Designing a nanobody against a DUF397 domain-containing protein

The starting design is a 124-residue nanobody modelled on a DUF397 domain-containing protein from Thermomonosporaceae. Its CDR3 runs alongside a target strand, pairing backbone to backbone, while CDR2 and the framework cover the neighbouring surface. All structures and binding outcomes here are computational estimates, and none has been measured.

Target sequence: MKNARTAELERDFPAWMVWVSRQGACWGAVRRDPKSNLTPTVIADSEDELRAALAVQPSGGELSR

Starting design: EVQLVESGGGLVQPGGSLRLSCAASGFTFSDYKMSWVRQAPGKGLEWIGRISKDGITAYNPSLESLVTISRDNSKNTLYLQMNSLRAEDTATYYCARLDSGVLIITNDRGEAVWGQGTTVTVSS

Co-folded model of the target and the binder:
């Protein structure tokens, strides 16, 4: 499910594809890296919990240097 | 001595159905959210869905029409029903006990308790 709130999260965390369950009870994000077979995934009970978890993940443009 | 043991994997034809089981021991099963996760050969971990202690489910939207998660707390067992199986559903399937409201699936399995996995091969 995509809506304005998932789009806002994707603008703030552009390396992540964000979705929400149909009933709004589960928020998910998956990070795709075209140079890796890994697909890190975050699953949370709310938008606020997902946002907090994404804020501490490495982003595509902010990976460790 | 917390243990999760998956079973029910095997070879199945495309279009077929399969039910996987996850037997839990060493903890109070009814107190925990549970999840299924899979890993196809050469790919990363893919979250399938979760079920609350009260039986409320949420699913990966790409899989939601194909899978059903259930639990039987009297038998300490988690189930995954899969229907209309395709070759891309070939994977090792893991059950996981969730210790928090946030699950992070990365290069390693993080802070959840995981089973050893059961392998499903979909081939004709």
């Amino acid at each position: 499910m995509k809506n304005a709130r998932t789009a806002e999260l994707e603008r703030d965390f552009p390396a992540w594809m964000v979705w929400v369950s149909r009933q709004g009870a589960c928020w998910g994000a998956v990070r795709r890296d075209p140079k890796s077979n890994l697909t890190p995934t975050v699953i949370a009970d709310s938008e606020d919990e997902l946002r907090a978890a994404l804020a501490v993940q490495p982003s595509g443009g902010e990976l460790s240097r | 001595e917390v243990q999760l043991v998956e079973s029910g994997g095997g070879l199945v034809q495309p279009g077929g159905s399969l039910r996987l089981s996850c037997a839990a021991s060493g903890f109070t099963f009814s107190d925990y959210k549970m999840s299924w996760v899979r890993q196809a050969p050469g790919k990363g971990l893919e979250w399938i869905g979760r079920i609350s202690k009260d039986g409320i489910t949420a699913y990966n939207p790409s899989l939601e029409s194909l899978v059903t998660i259930s639990r039987d707390n009297s038998k300490n067992t988690l189930y995954l029903q899969m229907n209309s199986l395709r070759a891309e559903d070939t994977a090792t399937y893991y059950c996981a006990r969730l210790d928090s409201g946030v699950l992070i699936i990365t290069n390693d399995r993080g802070e959840a308790v995981w089973g050893q996995g059961t392998t499903v091969t979909v081939s004709s």

Numbering is sequential along each chain and follows no antibody scheme. In CDR3, L103 and I105 form backbone hydrogen bonds with target I43 and T41, while I104 and N107 rest against target V42 and L38. Binder K33 and R50 both form salt bridges with target D45. Framework W47 covers target W19, C26 and I43, and the backbone of binder G42, G44 and L45 makes hydrogen bonds to the target loop carrying N37 and T39.

The first variant swaps K to V at position 33 in CDR1 and I to L at position 104 in CDR3, and it ranks worse than its parent, the best design so far. Its placement on the target is uncertain. Valine cannot form the salt bridge with target D45, a plausible cost, though the change beside target V42 could also contribute.

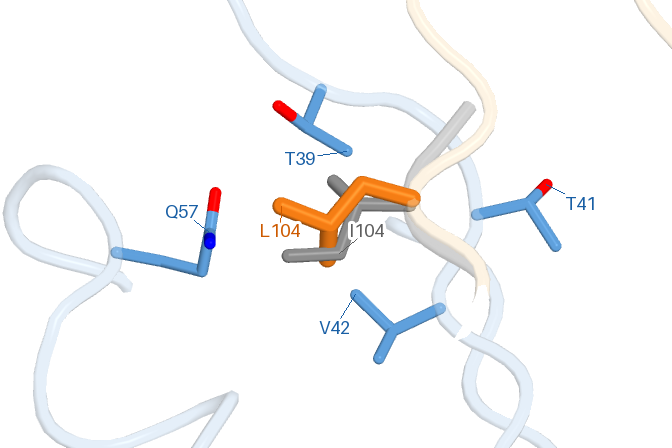
I to L at position 104, with the old side chain gray, the new one orange, and target T39, T41, V42 and Q57 blue. Dashes in these pictures mark polar contacts in a single prediction; the text goes by what most predictions agree on, which may be fewer bonds.

Swapping G to N at position 101 and I to H at position 105 reduces predicted binding. In the parent, the glycine grazes target I43, A44 and D45, and the isoleucine lies against target T41. Both replacements add polar groups along the paired strand, but no reliable arrangement emerges to show which is at fault.

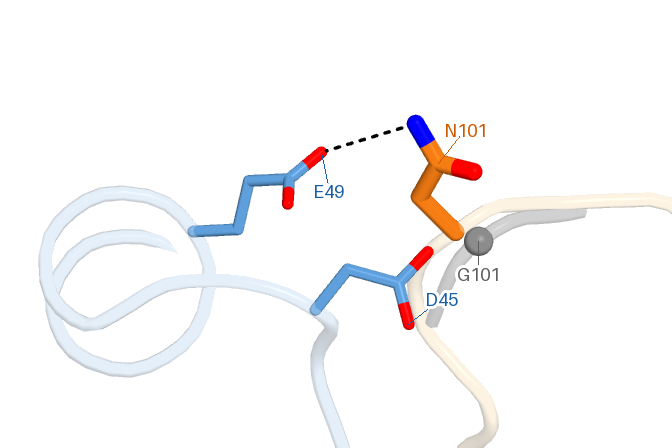
G to N at position 101, with target D45 and E49.

The next variant combines Y to S at position 59, G to E at 101, L to K at 103 and N to S at 107, and is predicted to be damaging. Its contacts cannot be trusted. Judging from the parent, the glutamate may be repelled by target D45 and E49, and the lysine would put a charge beside hydrophobic target I43.

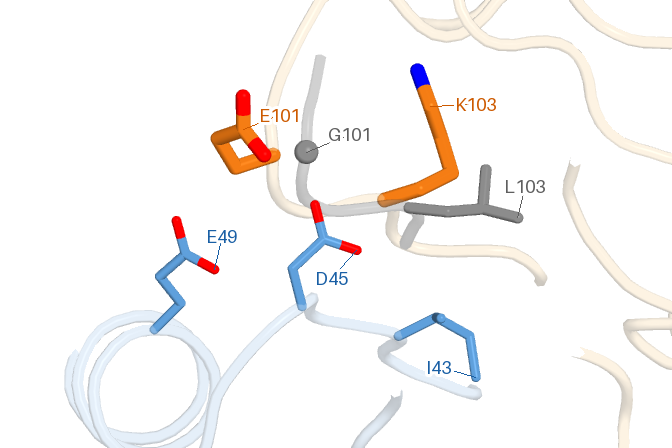
G to E at position 101 and L to K at 103, with target I43, D45 and E49.

On its own, I to Y at position 105 is predicted to impair binding. The model no longer settles on a convincing complex. A ring with a polar tip may be a poor substitute for isoleucine against target T41.

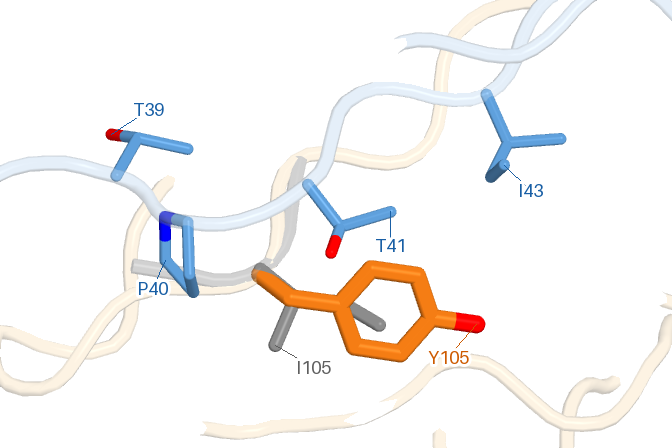
I to Y at position 105, with target T39, P40, T41 and I43.

With G to A at position 101 and I to F at position 105, predicted binding is about unchanged, and the starting design remains the parent. Alanine makes a backbone hydrogen bond with target D45 and touches target E49, while phenylalanine keeps the bond and contact with target T41. This suggests that tyrosine's hydroxyl was more troublesome than its ring, although alanine could be offsetting a cost.

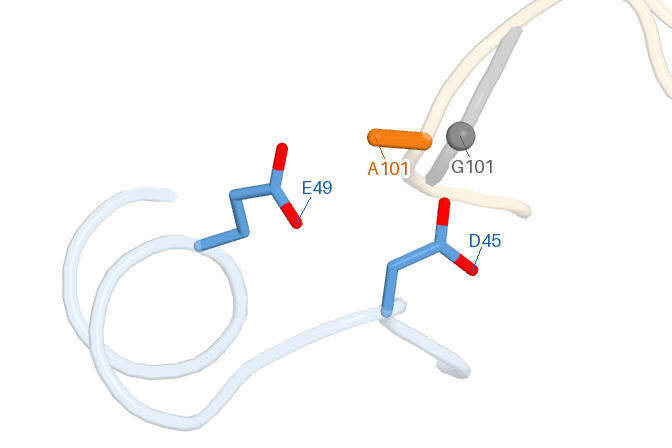
G to A at position 101, with target D45 and E49.

Changing L to F at position 103 improves predicted binding, and this variant becomes the parent. The backbone bond with target I43 persists, and neighbouring binder V102 now leans against E49 on a target helix. The larger hydrophobic side chain may help seat this stretch of CDR3.

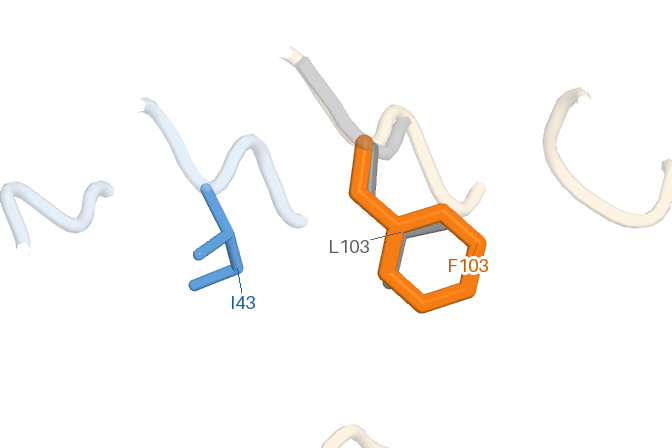
L to F at position 103, with target I43.

In CDR2, G to S at position 55 is predicted to be tolerated, but is not kept. Neither residue makes lasting contact with the target.

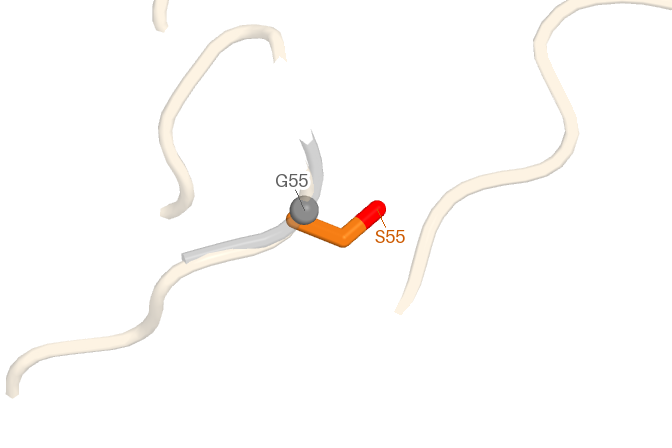
G to S at position 55, with no target residue close enough to draw.

Swapping V to P at position 102 leaves the ranking about level, so valine stays. Proline keeps the contact with target E49 and adds target A53, but backbone bonds are lost from binder G101 to target D45 and from binder G42 and G44 to target N37. These effects may cancel.

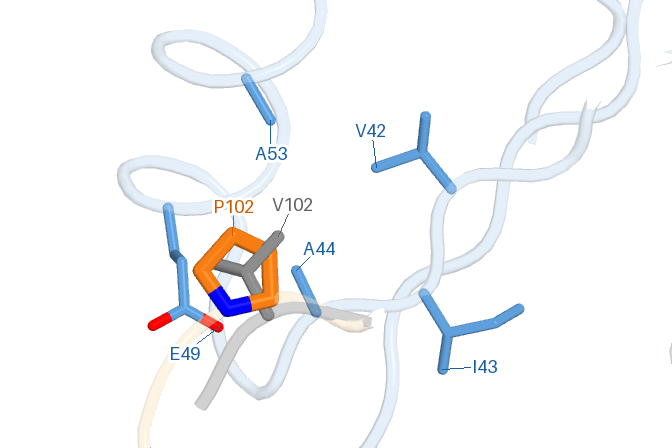
V to P at position 102, with target V42, I43, A44, E49 and A53.

Four CDR3 swaps, I to L at position 104, I to V at 105, N to P at 107 and E to G at 111, give a predicted gain and are all carried forward. Leucine still covers target V42. Valine, a residue well suited to strands, keeps the backbone bond with target T41 and adds side-chain contact there that the parent lacks. Proline gives up the contact with target L38, position 111 stays off the interface, and the framework bonds to target N37 and T39 disappear. The contacts do not clearly explain the gain, and no single swap can be credited.

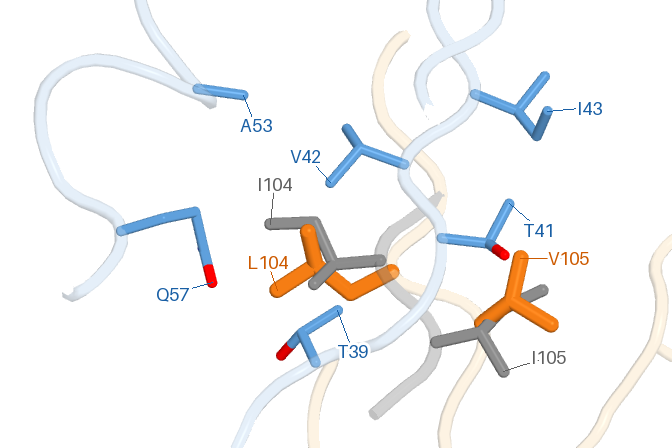
I to L at position 104 and I to V at 105, with target T39, T41, V42, I43, A53 and Q57.

Combining D to S at position 31, D to G at 54, I to S at 56 and F to L at 103 brings a large predicted loss. Positions 31 and 54 are off the interface, and position 56 loses only a glancing touch on target Q23. Leucine retains the backbone bond with target I43, yet it is a likely contributor because it undoes the earlier favorable swap.

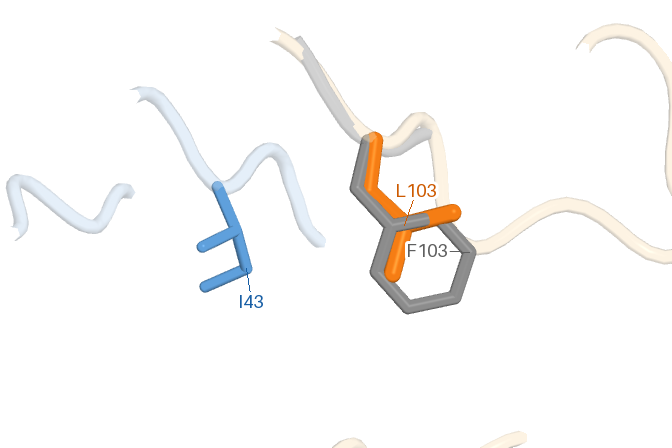
F to L at position 103, with target I43.

A variant with K to Y at position 33, V to L at 102, F to L at 103 and T to I at 106 ranks far worse. Tyrosine only brushes target D45, which loses both its salt bridge to position 33 and its backbone bond with binder G101. The other swapped positions keep their contacts. A looser hold on D45 and removal of the phenylalanine may both matter.

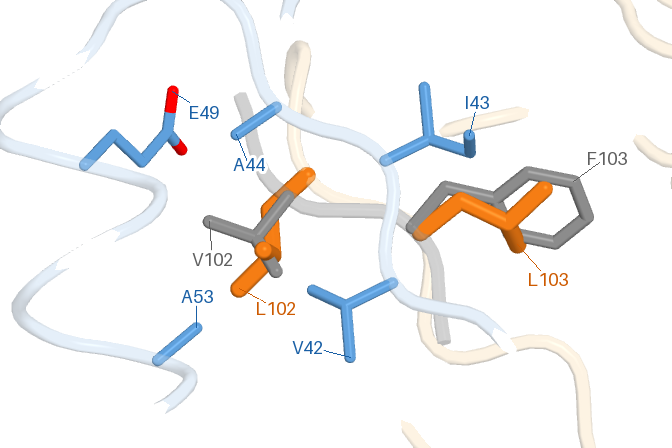
V to L at position 102 and F to L at 103, with target V42, I43, A44, E49 and A53.

Tested alone, D to G at position 54 leaves predicted binding essentially unchanged and is not adopted. This CDR2 position engages the target in neither form, so it probably did not drive the large loss seen when it accompanied other swaps.

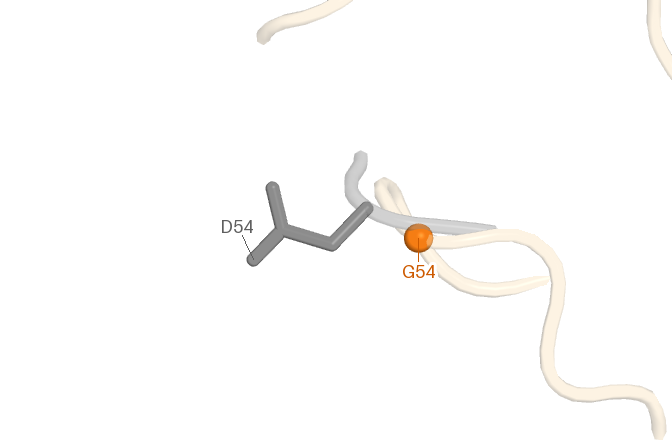
D to G at position 54, with no target residue close enough to draw.

Together, S to D at position 52 in CDR2 and L to H at position 98 in CDR3 are predicted to be advantageous, and both enter the parent. Aspartate, like the serine before it, has no stable target contact, and histidine only just reaches target I43. Elsewhere, binder F103 now nestles against target I43 and binder P107 against target L38. The benefit may be indirect, through the positioning of CDR3.

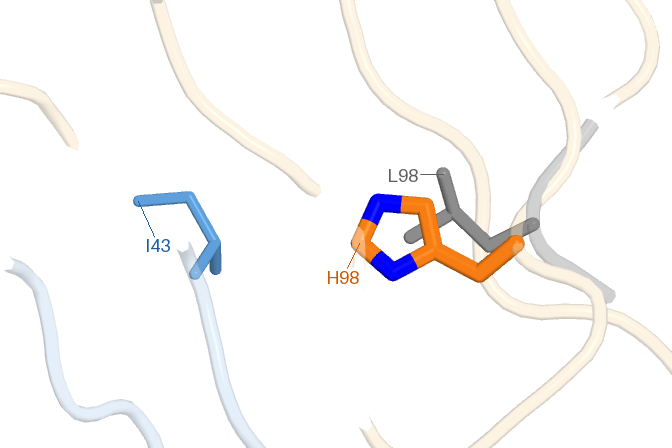
L to H at position 98, with target I43.

Swapping S to H at position 100, G to K at 101, V to F at 102 and L to F at 104 sharply reduces predicted binding. Histidine loses a faint contact with target D45, while lysine keeps its backbone bond there and reaches target E49. Binder F102 trades target E49 for A44, and binder F104 spreads from target V42 onto T39, A53 and Q57, as binder T106 loses target T39. Despite the new contacts, so much bulk may crowd the space between CDR3 and the target helix.

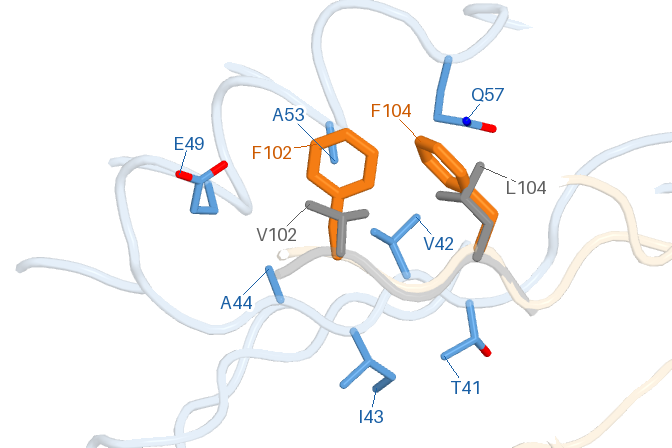
L to F at position 104 and V to F at 102, with target T41, V42, I43, A44, E49, A53 and Q57.

The variant with Y to F at position 59 ranks about the same, and tyrosine is retained. Either ring merely skims target W19, so the hydroxyl appears to matter little.

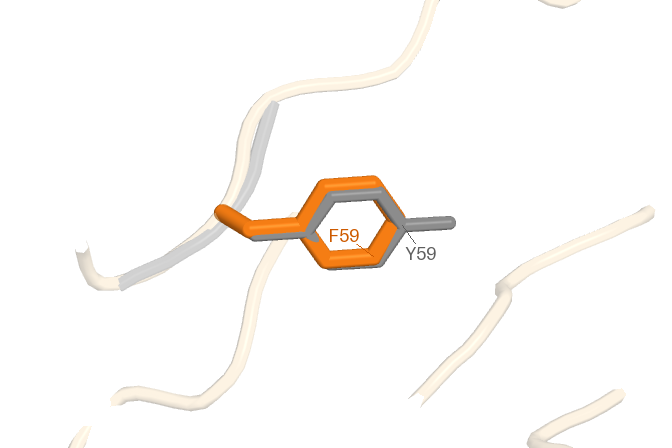
Y to F at position 59, with no target residue close enough to draw.

Changing V to Y at position 102 is predicted to impair binding, and the parent stands. Like phenylalanine here, tyrosine contacts target A44 and A53 where valine contacts E49 and A53. Binder F103 also loses its side-chain contact with target I43, suggesting that a ring at 102 can disturb the fit of its neighbour.

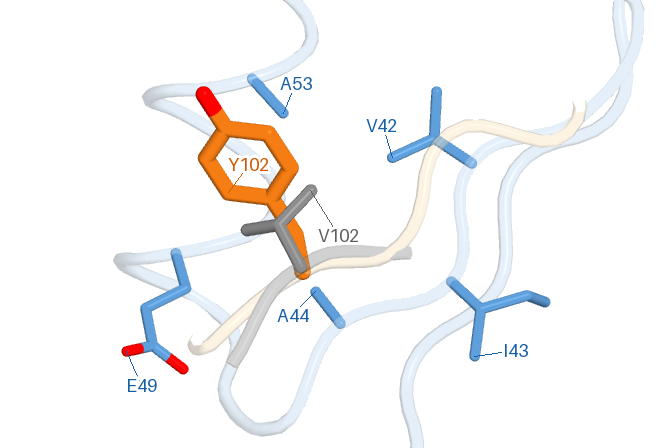
V to Y at position 102, with target V42, I43, A44, E49 and A53.

The best design overall carries S to D at position 52, L to H at 98, L to F at 103, I to L at 104, I to V at 105, N to P at 107 and E to G at 111. It ranks far better than the start, and its interface is predicted with confidence.

Final design: EVQLVESGGGLVQPGGSLRLSCAASGFTFSDYKMSWVRQAPGKGLEWIGRIDKDGITAYNPSLESLVTISRDNSKNTLYLQMNSLRAEDTATYYCARHDSGVFLVTPDRGGAVWGQGTTVTVSS

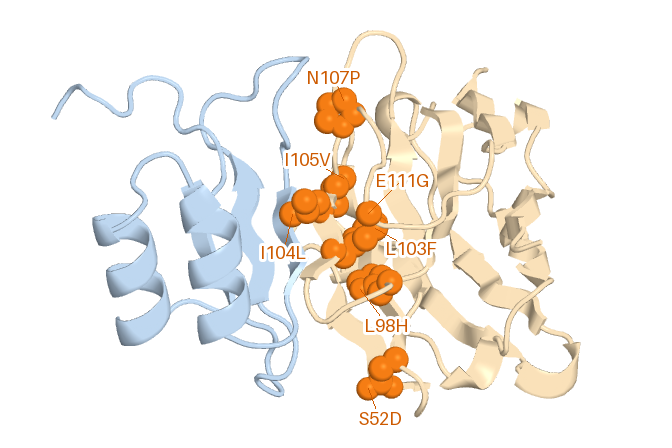
The final complex, with the target pale blue, the binder pale orange and side chains that differ from the start as orange spheres.

Against this target, the predictions favor a CDR3 whose backbone at positions 101, 103 and 105 pairs with target D45, I43 and T41. Along that stretch they favor a small residue at 101, a compact hydrophobic one at 102 facing target E49 and A53, phenylalanine at 103, an aliphatic side chain at 104 over target V42, and a nonpolar one such as valine at 105. Binder T106 and P107 extend the contact onto the target loop from N37 to T39. Binder D52 and H98 are supported only as a pair.

Outside CDR3, the favored design keeps positive side chains at 33 and 50 for target D45 and a negative one at 64 for target R22, with nonpolar binder W47, A58 and P61 covering the patch around target W19 and C26. The single swaps argue against tyrosine at 102 or 105 and against returning to leucine at 103. The combined swaps warn, less decisively, against removing binder K33, placing charge at 101 or 103, and loading CDR3 with several bulky side chains at once.